User: Which surface of this Chitinophaga LytTr DNA-binding domain-containing protein does the nanobody cover?

Target: MPTKGGIRKMINSNQIIYIKVHLTNSIIKFSDGHSLVMQLSLKQFEARLPPELFCRTHRNYIVCLDHVISVAESHIAVTAEKEGIPLSENYKKNFYSHFIVI

Starting nanobody: EVQLVESGGGVVQPGRSLRLSCAASGFTFSSGFVHWVRQAPGKGLEWIGYIGIGGSTAYNPSLKSLVTISRDDSTNTLYLQMNSLRAEDTAIYYCAKKPRGRGVLYGGFVFGYWGKGTLVTVSS

Predicted structure:
């Protein structure tokens, strides 16, 4: 588990694209293409991550808002990733609250 | 203050190439993402690609073989190289930057700062 200072460095350098559930663990996906497996739940990540920069979009995903390119009905395109990040109905209100929608 | 000014548009014959420029001020490219987006007459916005941290790029798959995005950090200028232009590439071309934090969601894309565009007309 990264220290509080180590997580802050990753956030400050804008390296984290998203975090997803993988089996009993979580995977942090970084902008340079590498991944880190951690024994932390998404709930525990939410408690550690700044809520103005990271947003739960699905029971299995947290996205970094600074990496969001586009938003479709049920998924989010992010930088350096081919697969869309799911956006489920229960998370849409909070997700869209981070944007000025026009 | 962030400013983005596109240039290099004009009338060009089909099959030719064109390089557009985006002069940026008020930020450094090393800390953010800048997109190229276009809007053809009567159509919605179409995302072309971005360049971001470390010079990483990604492109709209339908355009990937036709376009290249690059930047020159010494002049703070972003480029869009377009090859083998077709009439369907006629559009206003914009560069756009997402600010850190709250952005603007428009046409399904997230922006905050945006230029006034440069018109490219592909016609014989």
């Amino acid at each position: 588990m990264p220290t509080k200072g180590g997580i802050r460095k990753m956030i400050n350098s804008n390296q984290i694209i998203y975090i997803k559930v993988h089996l009993t663990n979580s995977i942090i996906k970084f902008s340079d293409g590498h991944s880190l497996v951690m024994q932390l739940s998404l709930k525990q990540f939410e408690a550690r991550l700044p809520p103005e920069l990271f947003c739960r979009t699905h029971r299995n995903y947290i996205v970094c808002l600074d990496h969001v390119i586009s938003v479709a009905e049920s998924h989010i395109a992010v930088t350096a990733e081919k697969e869309g990040i799911p956006l489920s109905e229960n998370y849409k209100k909070n997700f869209y609250s981070h944007f000025i929608v026009i | 203050e962030v400013q983005l000014v596109e240039s290099g548009g004009g009338v060009v014959q089909p099959g030719r190439s064109l390089r557009l420029s985006c002069a940026a001020s008020g930020f450094t490219f090393s800390s953010g993402f800048v997109h190229w987006v276009r809007q053809a007459p009567g159509k919605g916005l179409e995302w072309i690609g971005y360049i971001g941290i470390g010079g990483s790029t990604a492109y709209n798959p339908s355009l990937k073989s036709l376009v290249t995005i690059s930047r020159d950090d010494s002049t703070n200028t972003l480029y869009l190289q377009m090859n083998s232009l077709r009439a369907e590439d006629t559009a206003i071309y914009y560069c756009a930057k997402k600010p850190r934090g709250r952005g603007v969601l428009y046409g399904g894309f997230v922006f905050g700062y945006w230029g006034k565009g440069t018109l490219v007309t592909v016609s014989s």

Expert: Mainly the target's L65 to V71, running from helix into strand, and its C-terminal Y96 to I102, with loop residues around N14 and T79 nearby. Numbering is sequential along each chain, without an antibody scheme. All structures and binding effects here are computed rather than measured, and may be mistaken.

User: What happens with the binder swaps L105V and V110F?

Expert: In CDR3, L105 rests against target V71, Y96 and V101, and V110 against target V68 and F99. The pair is expected to hurt. No reliable pose emerges; both positions pair with the target's backbone, so reshaping either may disturb that pairing.

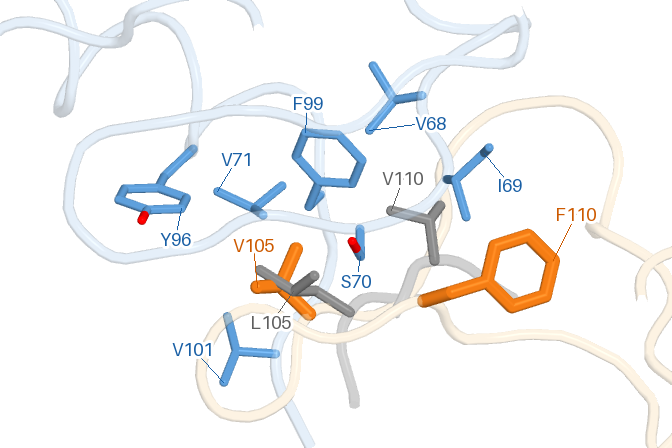
L105V and V110F near target V68, V71 and F99, with old side chains gray, new ones orange and target residues blue. Each close-up shows one of several predicted models, with close polar atoms joined by dashes; the text counts only contacts that most of the models share.

User: And F33R, P99R and G103Q?

Expert: F33 in CDR1 touches target H67 and T79. In CDR3, P99 grazes target D66, and G103 pairs backbones with target I100. Predicted affinity rises sharply, making this mutant the incumbent, the design to beat. R33 hydrogen-bonds to target H67 and the backbones of N14 and D66. Q103 adds a bond to target L65's backbone and touches target F99, while R99 makes no lasting contact. The new polar bonds probably help, though no swap is isolated here.

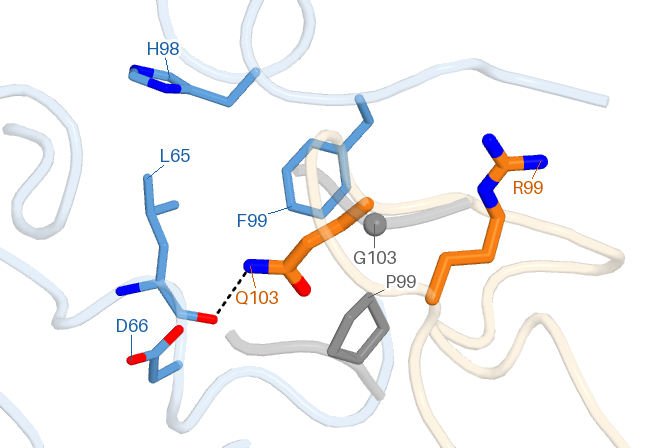
G103Q and P99R near target L65, D66 and F99.

User: What about R102G, Q103I and V110T?

Expert: R102 in CDR3 bonds to target S97's backbone and touches I100, Q103 bonds to target L65, and V110 meets target V68 and I69. The modelled interface deteriorates badly. T110 gains hydrogen bonds, but G102 loses contact and I103 trades its side-chain bond for packing. Those losses, or a floppier loop, may be responsible.

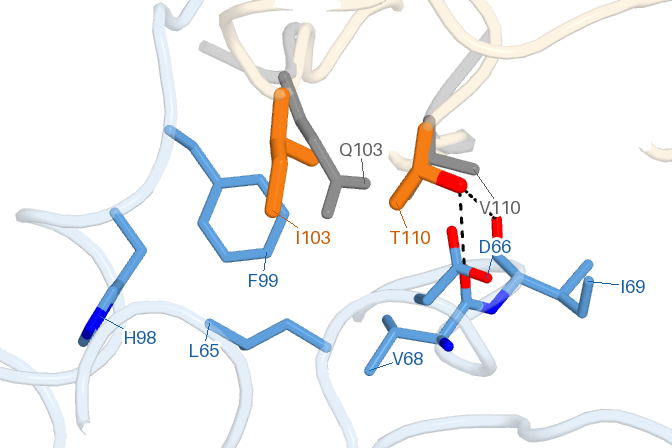
Q103I and V110T near target L65, V68 and I69.

User: How do R33G, R102F and L105I fare?

Expert: R33 reaches target N14, D66 and H67, R102 meets target S97 and I100, and L105 lies in the hydrophobic patch around target V71. Predicted affinity falls. The binder shifts, G33 and F102 have no stable partners, and I105 misses target V71. Losing the arginines' bonds is a plausible cause.

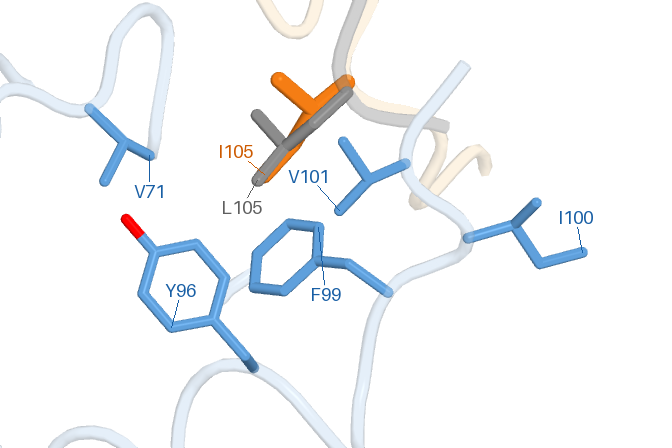
L105I among target V71, Y96, F99 and V101.

User: R102N, Q103I and V110L?

Expert: The old residues engage target S97, L65 and V68, respectively. This mutant is predicted to be severely damaging. It cannot be placed with confidence, so contacts offer no explanation.

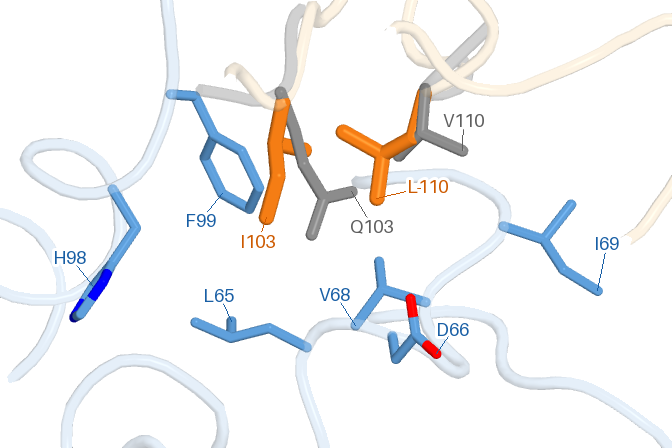
Q103I and V110L near target L65, V68 and F99.

User: What do F29V and R102Q do?

Expert: F29 in CDR1 has no regular target partner, while R102 contacts target S97 and I100. The pair is expected to help and joins the incumbent. V29 also stays off the target, and Q102 keeps only the packing against target I100. Q103's bond to target L65 and L105's contact with target V101 disappear, so the contacts don't explain the gain.

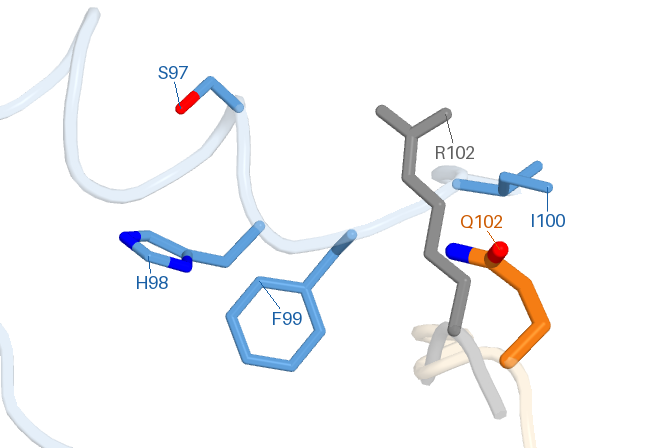
R102Q beside target S97 and I100.

User: Suppose the swaps are L105W and G108W.

Expert: L105 touches target V71, Y96 and F99, and G108 in CDR3 pairs backbones with target V71. Predicted affinity falls steeply, with no dependable pose. Two tryptophans may be too bulky where the chains run so close.

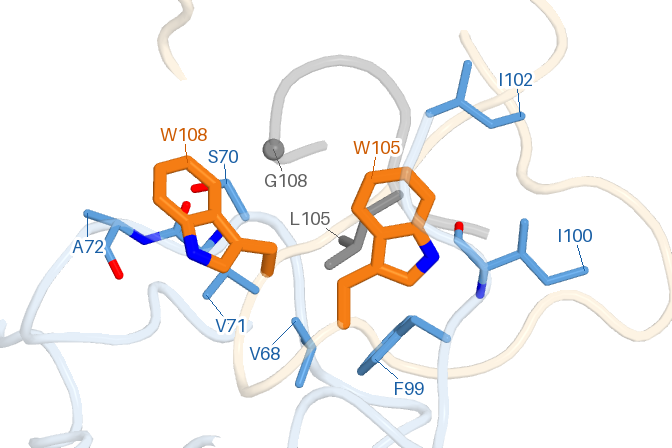
L105W and G108W laid onto the earlier design's pose, near target S70, V71 and F99.

User: And V110T alone?

Expert: V110 lies against target V68 and I69, pairing backbones with the latter. The modelled interface improves, giving a new incumbent. T110 keeps the pairing, touches target V68 and F99, and adds hydrogen bonds to the backbones of target V68 and I69. Threonine probably suits this spot because it offers a hydroxyl within valine's shape.

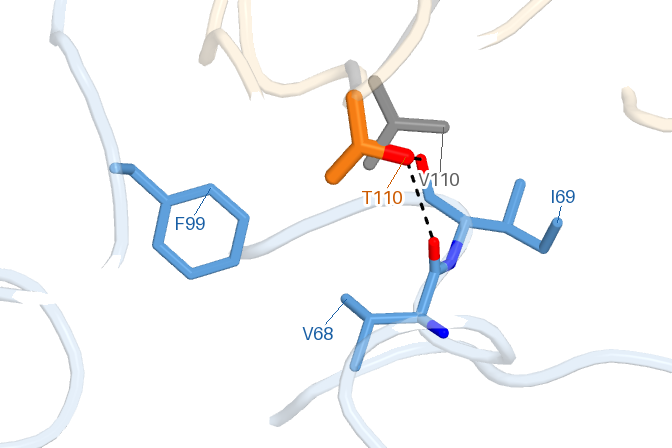
V110T beside target V68, I69 and F99.

User: How about Q103H, T110I and F111L?

Expert: Q103 bonds to target L65, T110 to target V68 and I69, and F111 in CDR3 leans on that same I69. Together the swaps are expected to hurt greatly. No trustworthy pose results; the missing hydroxyl may contribute, but the effects can't be separated.

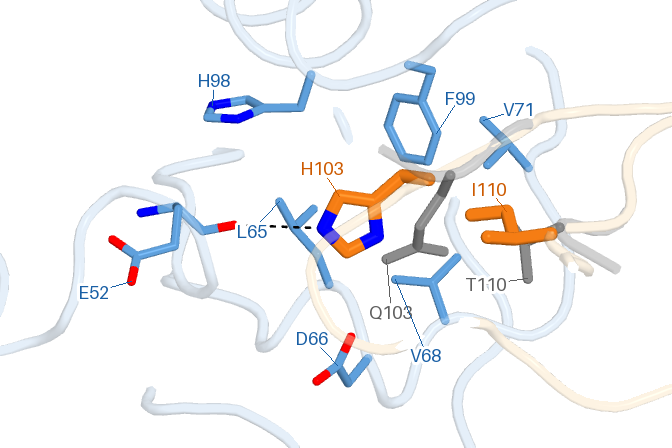
Q103H and T110I near target L65, V68 and F99.

User: Y50K, A58W and Q102N?

Expert: In CDR2, Y50 covers target H67 and T79, and A58 brushes target A80; Q102 touches target I100. Predicted affinity falls a long way. W58 reaches target S31, T79 and A80, and N102 keeps its contact, but K50 leaves target H67. R33 exchanges its bonds to target N14 and H67 for a salt bridge with D66. Disruption around that histidine may outweigh the additions.

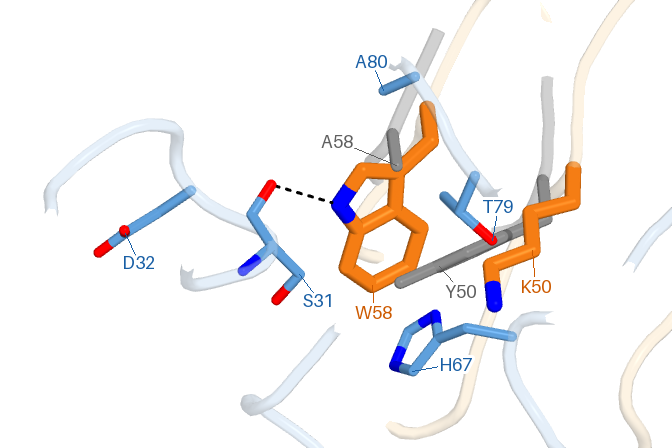
A58W and Y50K near target S31, H67 and T79.

User: What comes of R33Q, Q103V and L105F?

Expert: R33 bonds to target N14 and H67, Q103 to target L65, and L105 occupies the hydrophobic patch. This combination is predicted to be very damaging. Its placement is uncertain, so lost polar bonds are only a possible reason.

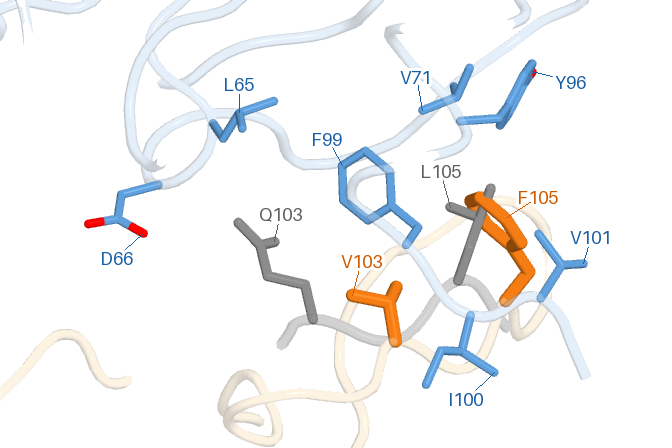
L105F and Q103V near target L65, V71 and Y96.

User: And V104T with F109L?

Expert: In CDR3, V104 touches target I102, and F109 lies over target I69 and S70. The modelled interface deteriorates. Both replacements keep those partners, but R33, W47 and P61 each lose a contact, perhaps reflecting a subtly different seating.

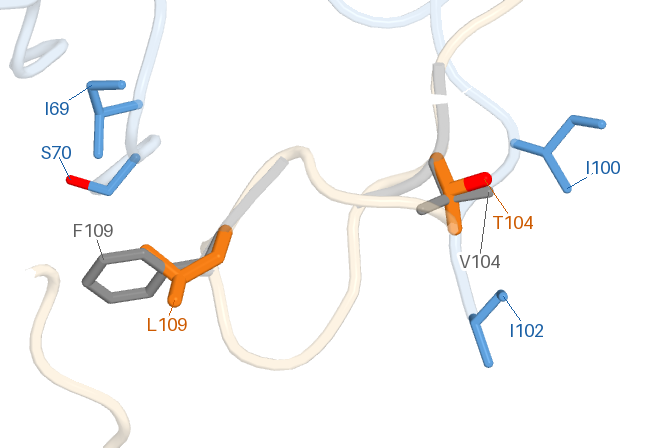
V104T and F109L near target I69, S70 and I102.

User: What about Q102T, L105Y and F109W?

Expert: Q102 meets target I100, L105 the hydrophobic patch, and F109 target I69 and S70. These swaps are expected to hurt. T102 and Y105 retain their contacts, but W109 loses target I69 and T110 stops packing against target V68. The larger rings may fit less well.

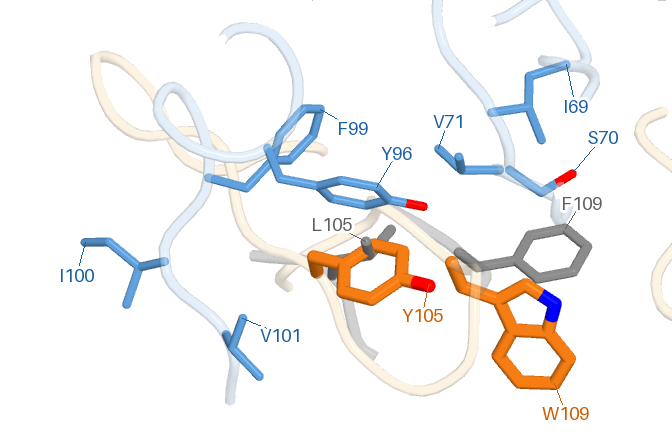
L105Y and F109W near target I69, S70 and Y96.

User: Y106E and G108T?

Expert: Y106 in CDR3 rests on target I102, and G108 pairs with target V71. The mutant is predicted to be tolerated, with essentially no change, and the incumbent stays. Both contacts persist, suggesting that neither strictly requires the original residue.

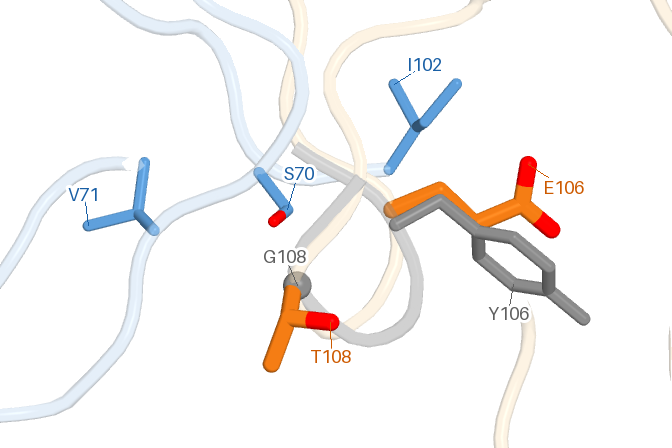
G108T and Y106E near target S70, V71 and I102.

User: What does R33A do alone?

Expert: R33 bonds to target H67 and N14's backbone. Predicted affinity falls. A33 makes no lasting contact, and framework W47 loses target I69 and T79, so arginine's long polar reach probably helps seat this side.

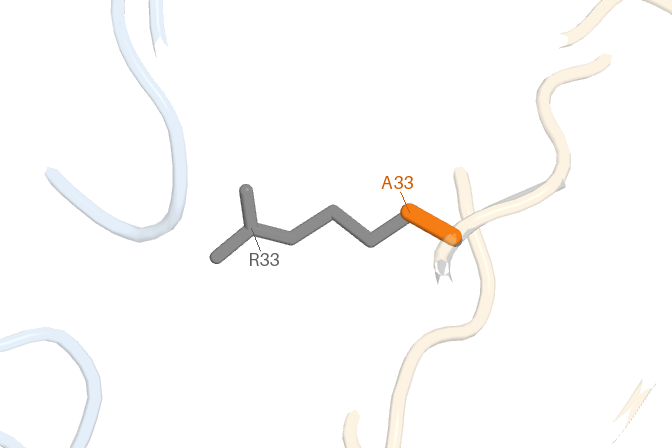
R33A, with the old binder laid onto the new pose.

User: And Q103G?

Expert: Q103's side chain bonds to target L65's backbone and touches target F99. Reverting is predicted to be damaging. Glycine makes backbone bonds with target H98 and I100, which apparently cannot replace the side chain's contribution.

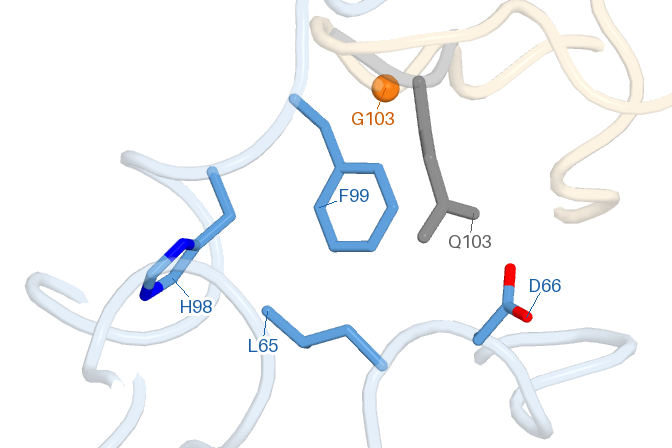
Q103G near target L65, H98 and F99.

User: How does F111I fare?

Expert: F111 leans on target I69. Predicted affinity falls sharply, and no convincing pose remains. The ring may support CDR3's shape as well as covering that isoleucine.

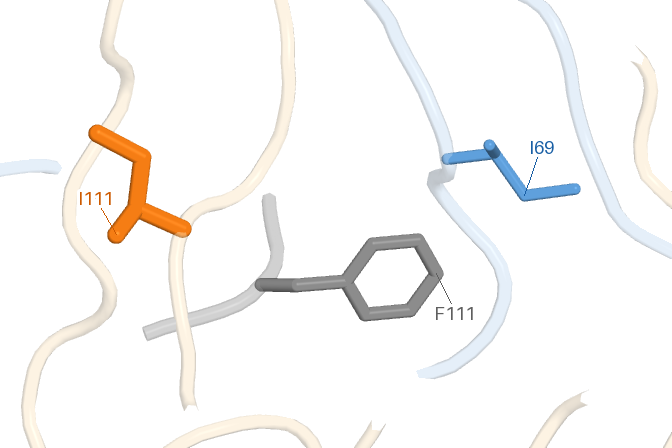
F111I beside target I69.

User: What about Y106R and G108I?

Expert: Y106 contacts target I102, and G108 pairs with target V71. The modelled interface deteriorates severely. The binder moves, both new residues merely skim the target, and L105 loses target V71 and V101. Since threonine preserves the backbone bond at 108, isoleucine's extra bulk or the arginine may be what disrupts it.

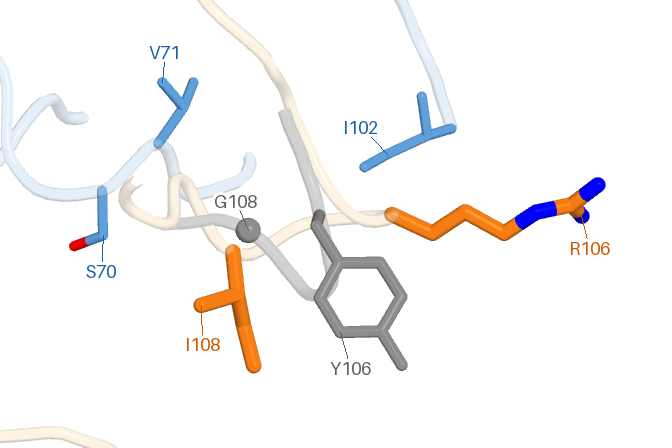
G108I and Y106R near target S70, V71 and I102.

User: Which design comes out best overall?

Expert: The one carrying F29V, F33R, P99R, R102Q, G103Q and V110T. Its interface is confidently modelled, and its predicted affinity is far above the start's.

Its sequence: EVQLVESGGGVVQPGRSLRLSCAASGFTVSSGRVHWVRQAPGKGLEWIGYIGIGGSTAYNPSLKSLVTISRDDSTNTLYLQMNSLRAEDTAIYYCAKKRRGQQVLYGGFTFGYWGKGTLVTVSS

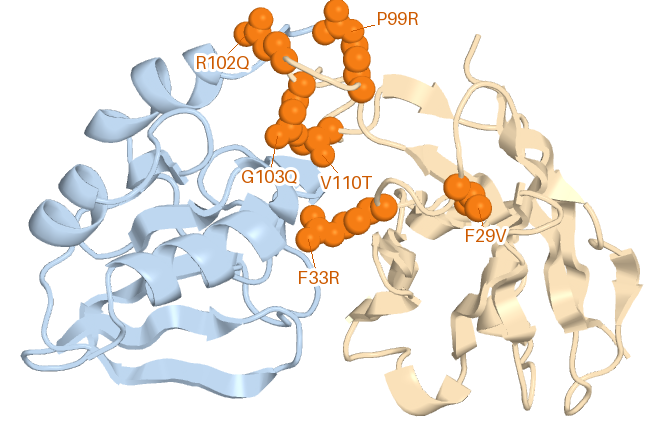
The whole complex, with the target pale blue, the binder pale orange and side chains that differ from the start as orange spheres.

User: So what does this target want from a binder?

Expert: The predictions favor a CDR3 that pairs backbones with target I69, V71, I100 and I102, supported by polar side chains that reach exposed backbone. Single swaps support a long arginine at binder 33 for target N14 and H67, glutamine at 103 for target L65, compact threonine at 110 for target V68 and I69, and phenylalanine's ring at 111 against that I69.

Less certainly, because the evidence comes from combined swaps, they favor keeping binder L105 in the hydrophobic patch, along with aromatic Y50 and F109. Binder 106 and 108 accept glutamate and threonine together. The predictions argue against stripping the side chains at binder 33 or 103, replacing the ring at 111 with an aliphatic group, and probably placing large hydrophobic residues at 108 or 110.